# A nanobody interface, edit by edit

The target is a pyridoxamine 5'-phosphate oxidase family protein from Kocuria.

Target sequence: MDKDILHPDPMPEHDEPQDQAPAEPLSDEQCWELLGESRFGRLGTRDGDEIEITPVNFIADDGKLYFRSARGSKLLRLTLYSQVAFEVDHVAGGQAWSVIVRGHARTLTDPKDLERFERLDLRPWLDTMKLEVVEIDPYKVTGRRFSLQG

Starting nanobody, numbered sequentially along the chain: DVQLVESGGGLVQPGGSLRLSCAASGFTFSSYAMGWFRQAPGKEREFIGAISRSGHFSYYAISERGRFTISRDNSKNTLYLQMNSLRPEDTAVYYCAATRGGFFDLEPQENIDYWGQGTLVTVSS

Modelled complex:
Amino acid sequence: MDKDILHPDPMPEHDEPQDQAPAEPLSDEQCWELLGESRFGRLGTRDGDEIEITPVNFIADDGKLYFRSARGSKLLRLTLYSQVAFEVDHVAGGQAWSVIVRGHARTLTDPKDLERFERLDLRPWLDTMKLEVVEIDPYKVTGRRFSLQG
Amino acid sequence: DVQLVESGGGLVQPGGSLRLSCAASGFTFSSYAMGWFRQAPGKEREFIGAISRSGHFSYYAISERGRFTISRDNSKNTLYLQMNSLRPEDTAVYYCAATRGGFFDLEPQENIDYWGQGTLVTVSS
């Protein structure tokens, strides 16, 4: 970017290299491997005209994402109301990875589904709290990987 | 009967290279994320880097970026560490480690399910 120029007019095109680190798209298989390696992400929900981002502990399994949400909570209501976005990223060793999932959510109520969820290699949340198990069914998954300088 | 056995350690001059191997048995190797640690005399064991179950993703402690490369061969149940441009401060016992967690879970030592016995690397002129 040319830092000496003030422009009230439309943004100029860049003549000089001012690139972020190169990005490489991830395949669907790579996206799901990265999701499977992660346990923490950010859930995007819509509340009227506003977008909310909520950190959640989750697990990926068999093409779906799972997390717990308190019964009756605002988060649960917004999650079930409309499509959601879910994002995971990691920065390590001078590289960054990001995966965005778009999907629809439902609560698990069938005992067979709940038994399957409890067999996932994640500590069961079997305390007396009234938590719902939420399943996100993806319709679009995109991922990127890029090198960071320094 | 889980075993992780490192080999390939030894004496090497500064600037040299060394490749360590870690042979795994007694568990389903491809179901574990793997990593390398080292412990210099009188120091705490420190994380070097990790590699995912498939071997498609790896990352390293920032201080080691560019000199070390982790790889794995799931058909041979073997983890590797290629070390280049070795320095005297790389002198340490090197350990492989395995976890059923993700490879981002390898850095905290409490998350490690299995440790190797270690192999000594000495970098000395």

All structures and binding effects described here are predicted by a model, and none is a laboratory result.

## The CDR2 and CDR3 loops

The first mutant combines F57P, F103R and F104Q, and is predicted to bind worse than the starting design, which remains the incumbent. At the start, the binder's F57 in CDR2 rests on target Q30, E33 and W97. In CDR3, F103 lies against target E37, and F104 meets target L34, H90 and W97. The model cannot place the mutant reliably, plausibly because these nonpolar rings are gone.

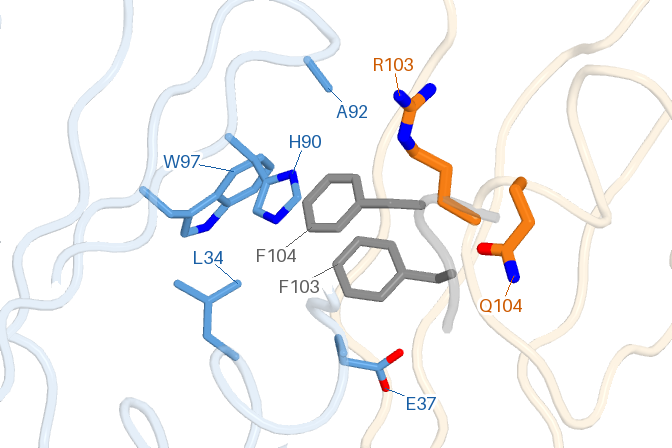
F104Q and F103R are overlaid on the earlier pose near target L34, E37, H90 and W97, with old side chains gray, new ones orange and target residues blue. Throughout, dashed lines are the polar contacts of just the one model drawn; the description keeps to bonds found in a majority of the models.

With R53Q, S54G and H56F, the nanobody underperforms in silico. The incumbent's R53 forms a salt bridge with target E37, while its S54 and H56 hydrogen-bond to target E33. No dependable pose emerges, and a likely reason is that the two glutamates lose polar partners together.

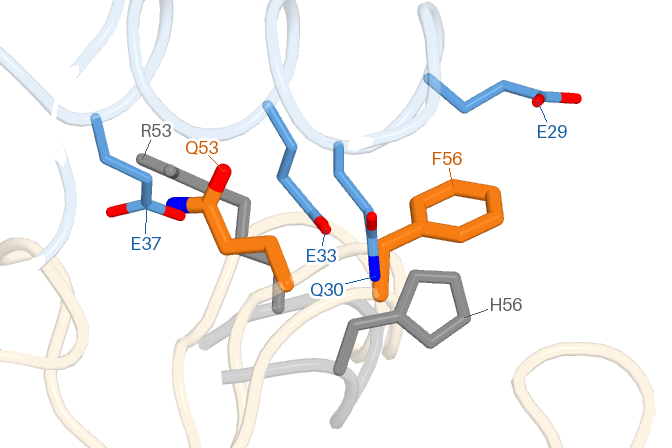
H56F and R53Q appear beside target E29, Q30, E33 and E37.

F57Y alone is predicted to impair binding. It adds only a hydroxyl to the ring lying against target Q30, E33 and W97, yet the binder's placement becomes uncertain. The site may lack room or a hydrogen-bond partner for that group.

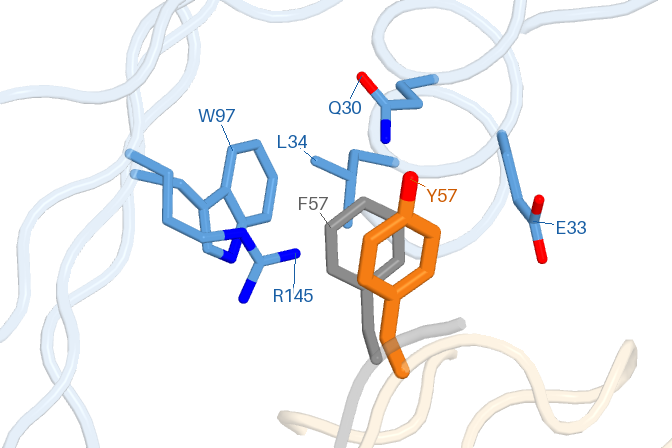
F57Y is shown among target Q30, E33, L34, W97 and R145.

Together, H56Y, G102H and F104I leave predicted binding about the same, so the incumbent stays. In a shifted pose, binder Y56 trades the hydrogen bond to target E33 for contact with target L26, Q30 and R145. Binder H102 reaches target E37 and R39, while binder I104 meets target E37 and H90 but gives up L34 and W97. Gains and losses may cancel.

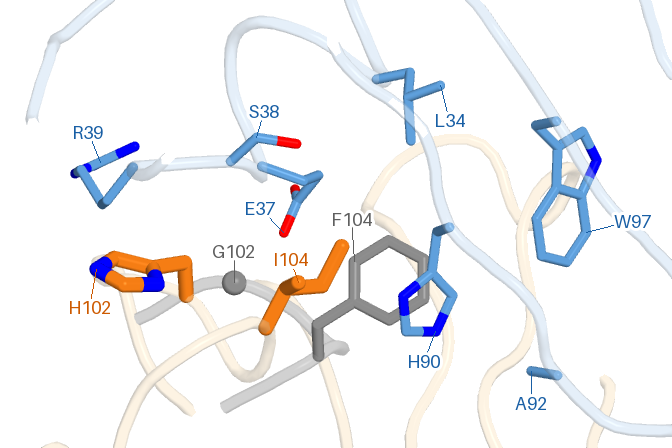
F104I and G102H are drawn with target L34, E37, R39, H90 and W97.

## Along the acidic helix

S54R brings a predicted gain and becomes the incumbent. The serine hydrogen-bonds to target E33, whereas the arginine lies along E33, bonds to it through the backbone and forms a salt bridge with target E29. The binder's G55 and H56 also gain backbone hydrogen bonds to target E33. A long, positive side chain appears to suit this acidic surface.

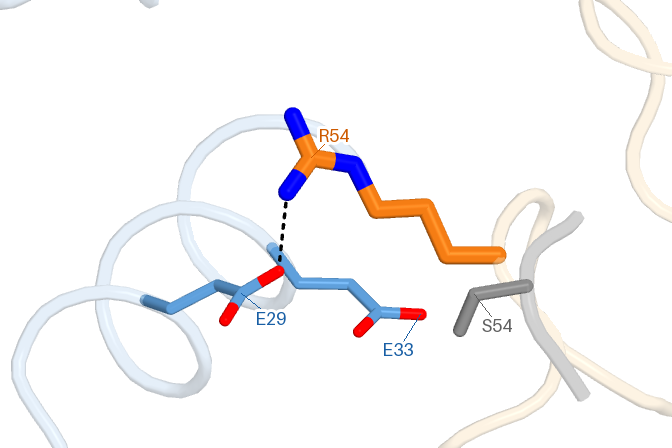
S54R is seen next to target E29 and E33.

Adding S52H and G55I makes the nanobody far less likely to bind, by the model. In the incumbent, S52 hydrogen-bonds to target E33 and touches E37, and G55 bonds to target E33 through the backbone. The mutant finds no convincing fit, suggesting that bulk at one or both positions holds the loop away from the helix.

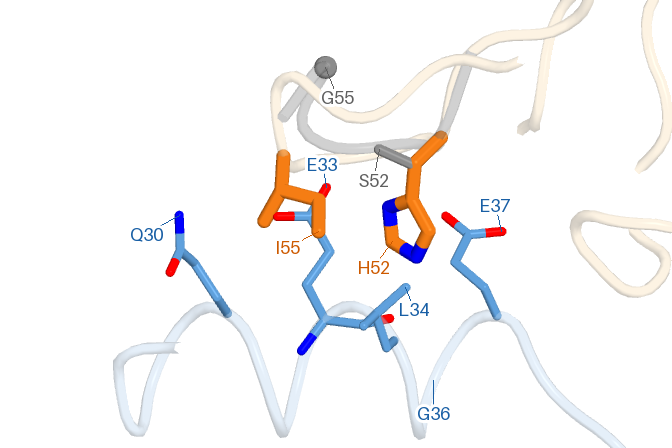
S52H and G55I are overlaid on the earlier pose near target Q30, E33, L34 and E37.

The mutant carrying R54Y and F103Y outperforms the incumbent in silico and replaces it. Binder Y54 gives up the salt bridge but lies against target E29 and E33, keeping the backbone bond. Binder Y103 adds a hydrogen bond to target W97 and a backbone bond to target E37. Either edit could supply the gain, though a positive charge at 54 is evidently dispensable here.

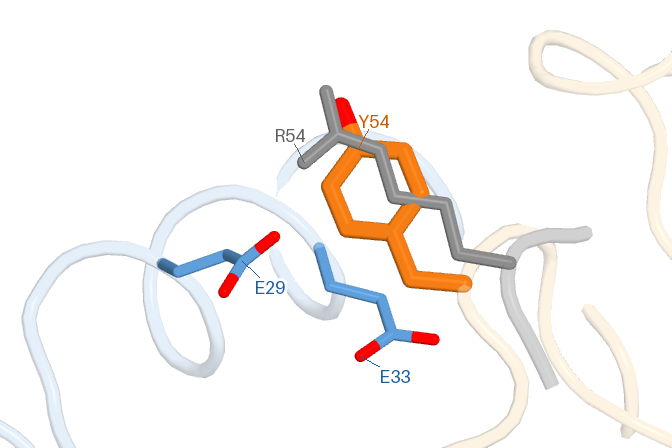
R54Y appears with target E29 and E33.

F57L with Y103F makes no appreciable difference to predicted binding, and neither edit is kept. The binder's leucine holds on to target Q30, E33 and L34 but no longer reaches L26 or R145, and binder F103 cannot hydrogen-bond to target W97. A shift in pose may compensate: binder H56 gains a backbone bond to target Q30, and binder Y59 settles against target W97.

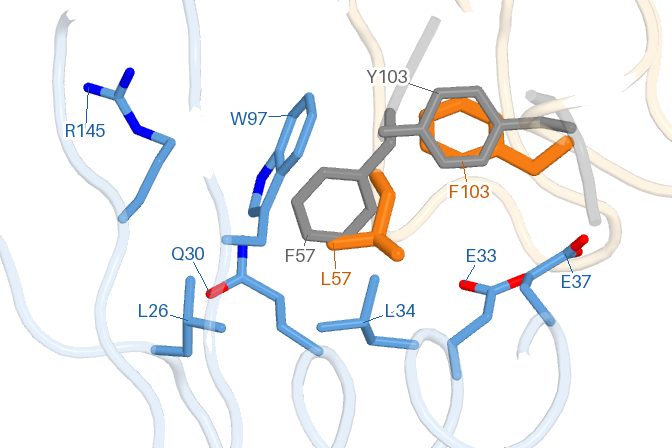
F57L and Y103F are shown with target L26, Q30, L34, E37, W97 and R145.

Pairing G55P with F57L produces a large predicted loss. The incumbent's G55 makes a backbone hydrogen bond to target E33, and the mutant has no reliable pose. Proline lacks an amide hydrogen and restricts backbone angles, which makes it the likelier culprit, although this pair does not isolate it.

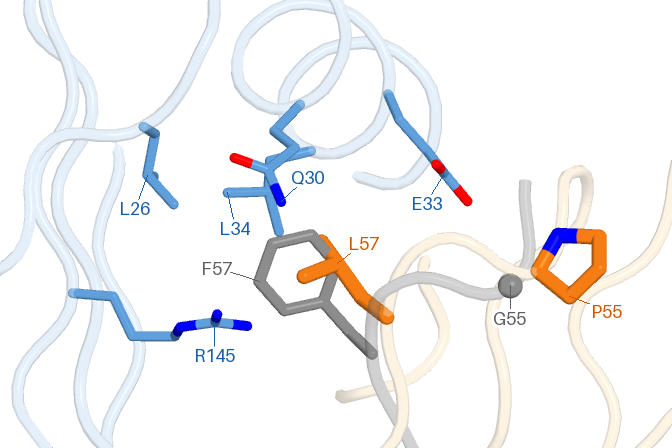
F57L and G55P are drawn near target L26, Q30, E33, L34 and R145.

The combination of G55P, F57L and Y103F is also predicted to bind far worse. Again the model cannot settle on a complex. Since F57L with Y103F is neutral, the damage can now be traced to G55P, probably through the lost bond to target E33 or a distorted turn.

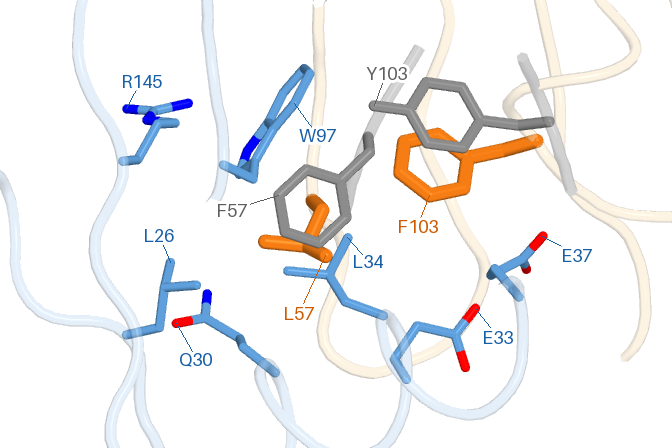
F57L and Y103F appear among target Q30, E33, L34, E37 and W97.

## Around target E37 and H90

G101L, G102S and F104L together are predicted to impair binding. Binder position 101 only grazes target E37 before and after. Binder S102 touches that glutamate but loses the glycine's backbone-to-backbone bond, and binder L104 retains target H90 while losing E37 and W97. The hydrogen bond from binder Y103 to target W97 also disappears, so CDR3 seems less snugly seated overall.

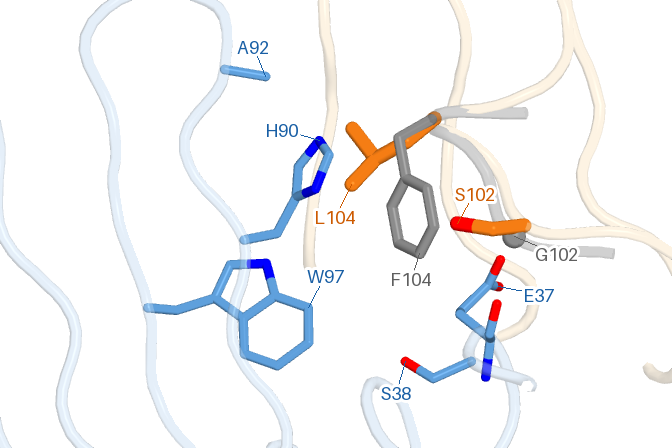
F104L and G102S are shown beside target E37, S38, H90, A92 and W97.

A mutant with A33H, R53T and D105Y is much less likely to bind, by the model. The incumbent's A33 and D105 hardly reach the target, whereas its R53 makes a salt bridge to target E37 and a hydrogen bond to the backbone of target G36. Losing the arginine could explain why no clear pose results, but the two larger side chains might also interfere.

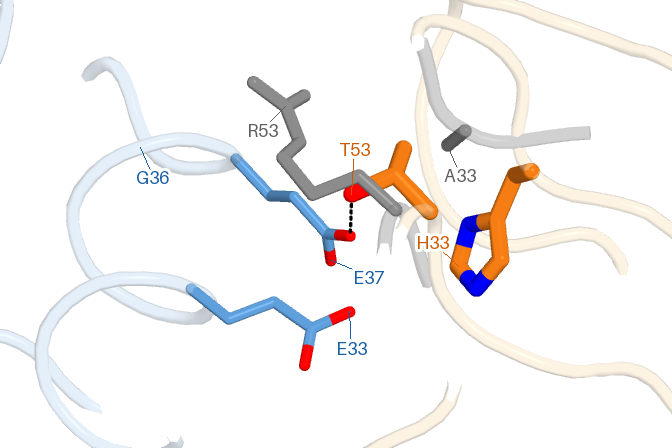
R53T and A33H are seen with target E33, G36 and E37.

## The helix face and its surroundings

Y54R with F57L underperforms in silico. Binder R54 keeps the contacts with target E33, but in the shifted pose it does not recover its earlier salt bridge to target E29. Binder L57 again lets go of target L26 and R145. The combined loss of contact may be responsible, and neither edit can be blamed alone.

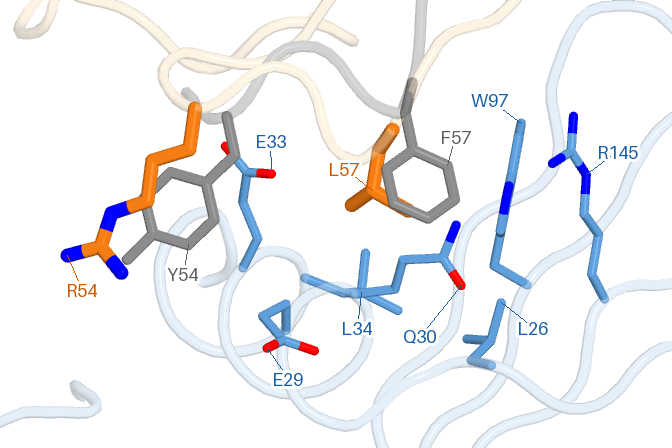
F57L and Y54R are drawn with target L26, E29, Q30, E33, L34 and R145.

With F57L, Y103F and P108N, the nanobody is predicted to bind better, and all three edits carry forward. The contact changes match those of the neutral F57L and Y103F pair, which points to P108N as the difference. Yet binder position 108 has no consistent contact with the target as either residue, so the contacts do not explain the gain. Removing proline might let CDR3 adopt a more suitable shape.

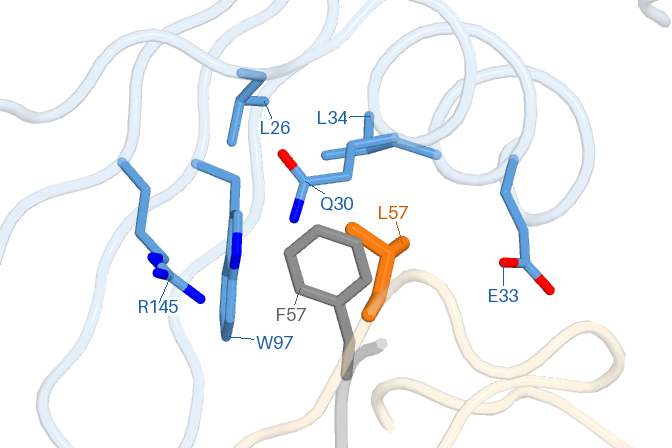
F57L appears among target L26, Q30, E33, L34, W97 and R145.

Y54S, H56D and S58T together give a large predicted loss. The incumbent's H56 lies against target E29, Q30 and E33 and hydrogen-bonds to E33. Aspartate keeps the backbone bond to target Q30 but puts a negative charge beside target E33. Binder S54 still bonds to that glutamate, though without the ring's packing, and binder T58 stays peripheral. Charge repulsion is therefore the most plausible cause.

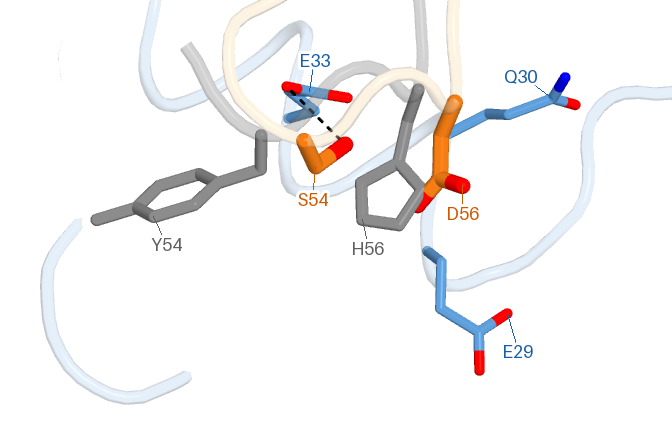
H56D and Y54S are shown next to target E29, Q30 and E33.

On its own, S52R is predicted to impair binding severely. The binder's small serine sits against target E33 and hydrogen-bonds to it, and with arginine the model finds no trustworthy arrangement. An opposite charge apparently cannot help where the side chain has no room.

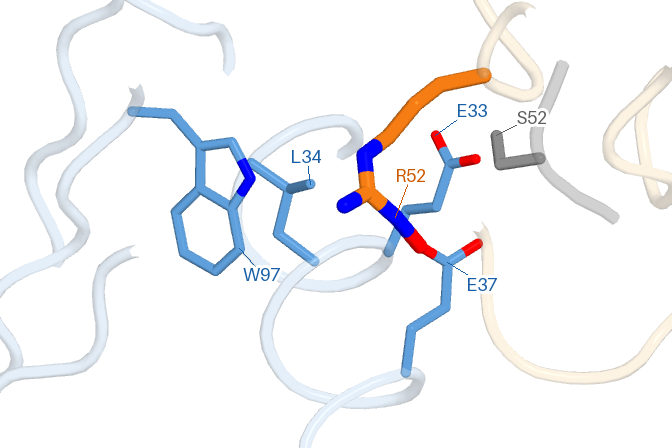
S52R is drawn with target E33, L34, E37 and W97.

## The whole interface

The best design overall differs from the start by S54Y, F57L and P108N. It is predicted to bind far better than the starting nanobody, with moderate confidence in the modelled interface.

Final sequence: DVQLVESGGGLVQPGGSLRLSCAASGFTFSSYAMGWFRQAPGKEREFIGAISRYGHLSYYAISERGRFTISRDNSKNTLYLQMNSLRPEDTAVYYCAATRGGFFDLENQENIDYWGQGTLVTVSS

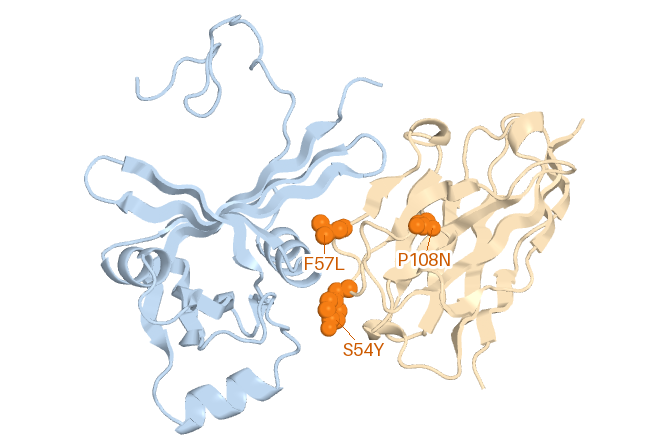
The final complex is shown with the target pale blue, the binder pale orange and the side chains that differ from the start as orange spheres.

The predictions favor a binder whose CDR2 fits closely around the target's E33 and E37. That means a small hydrogen-bonding serine at binder position 52, arginine at 53 for the salt bridge, and glycine at 55 for the turn. Position 54 does well with tyrosine or, depending on its neighbors, arginine lying along the helix. Histidine suits 56, and tyrosine is tolerated there in one combination.

Beside this polar network, the predictions favor nonpolar packing: leucine or phenylalanine at binder position 57 against target Q30 and L34, tyrosine at 59 against target A92 and W97, an aromatic ring at 103 over target E37, and phenylalanine at 104 across target L34, H90 and W97. Away from the contact surface, asparagine is preferred to proline at 108.

The clearest things to avoid in the binder, by the model, are bulk at 52, proline at 55 and tyrosine at 57. Combined edits also argue, less directly, against a negative charge at 56 and against giving up R53.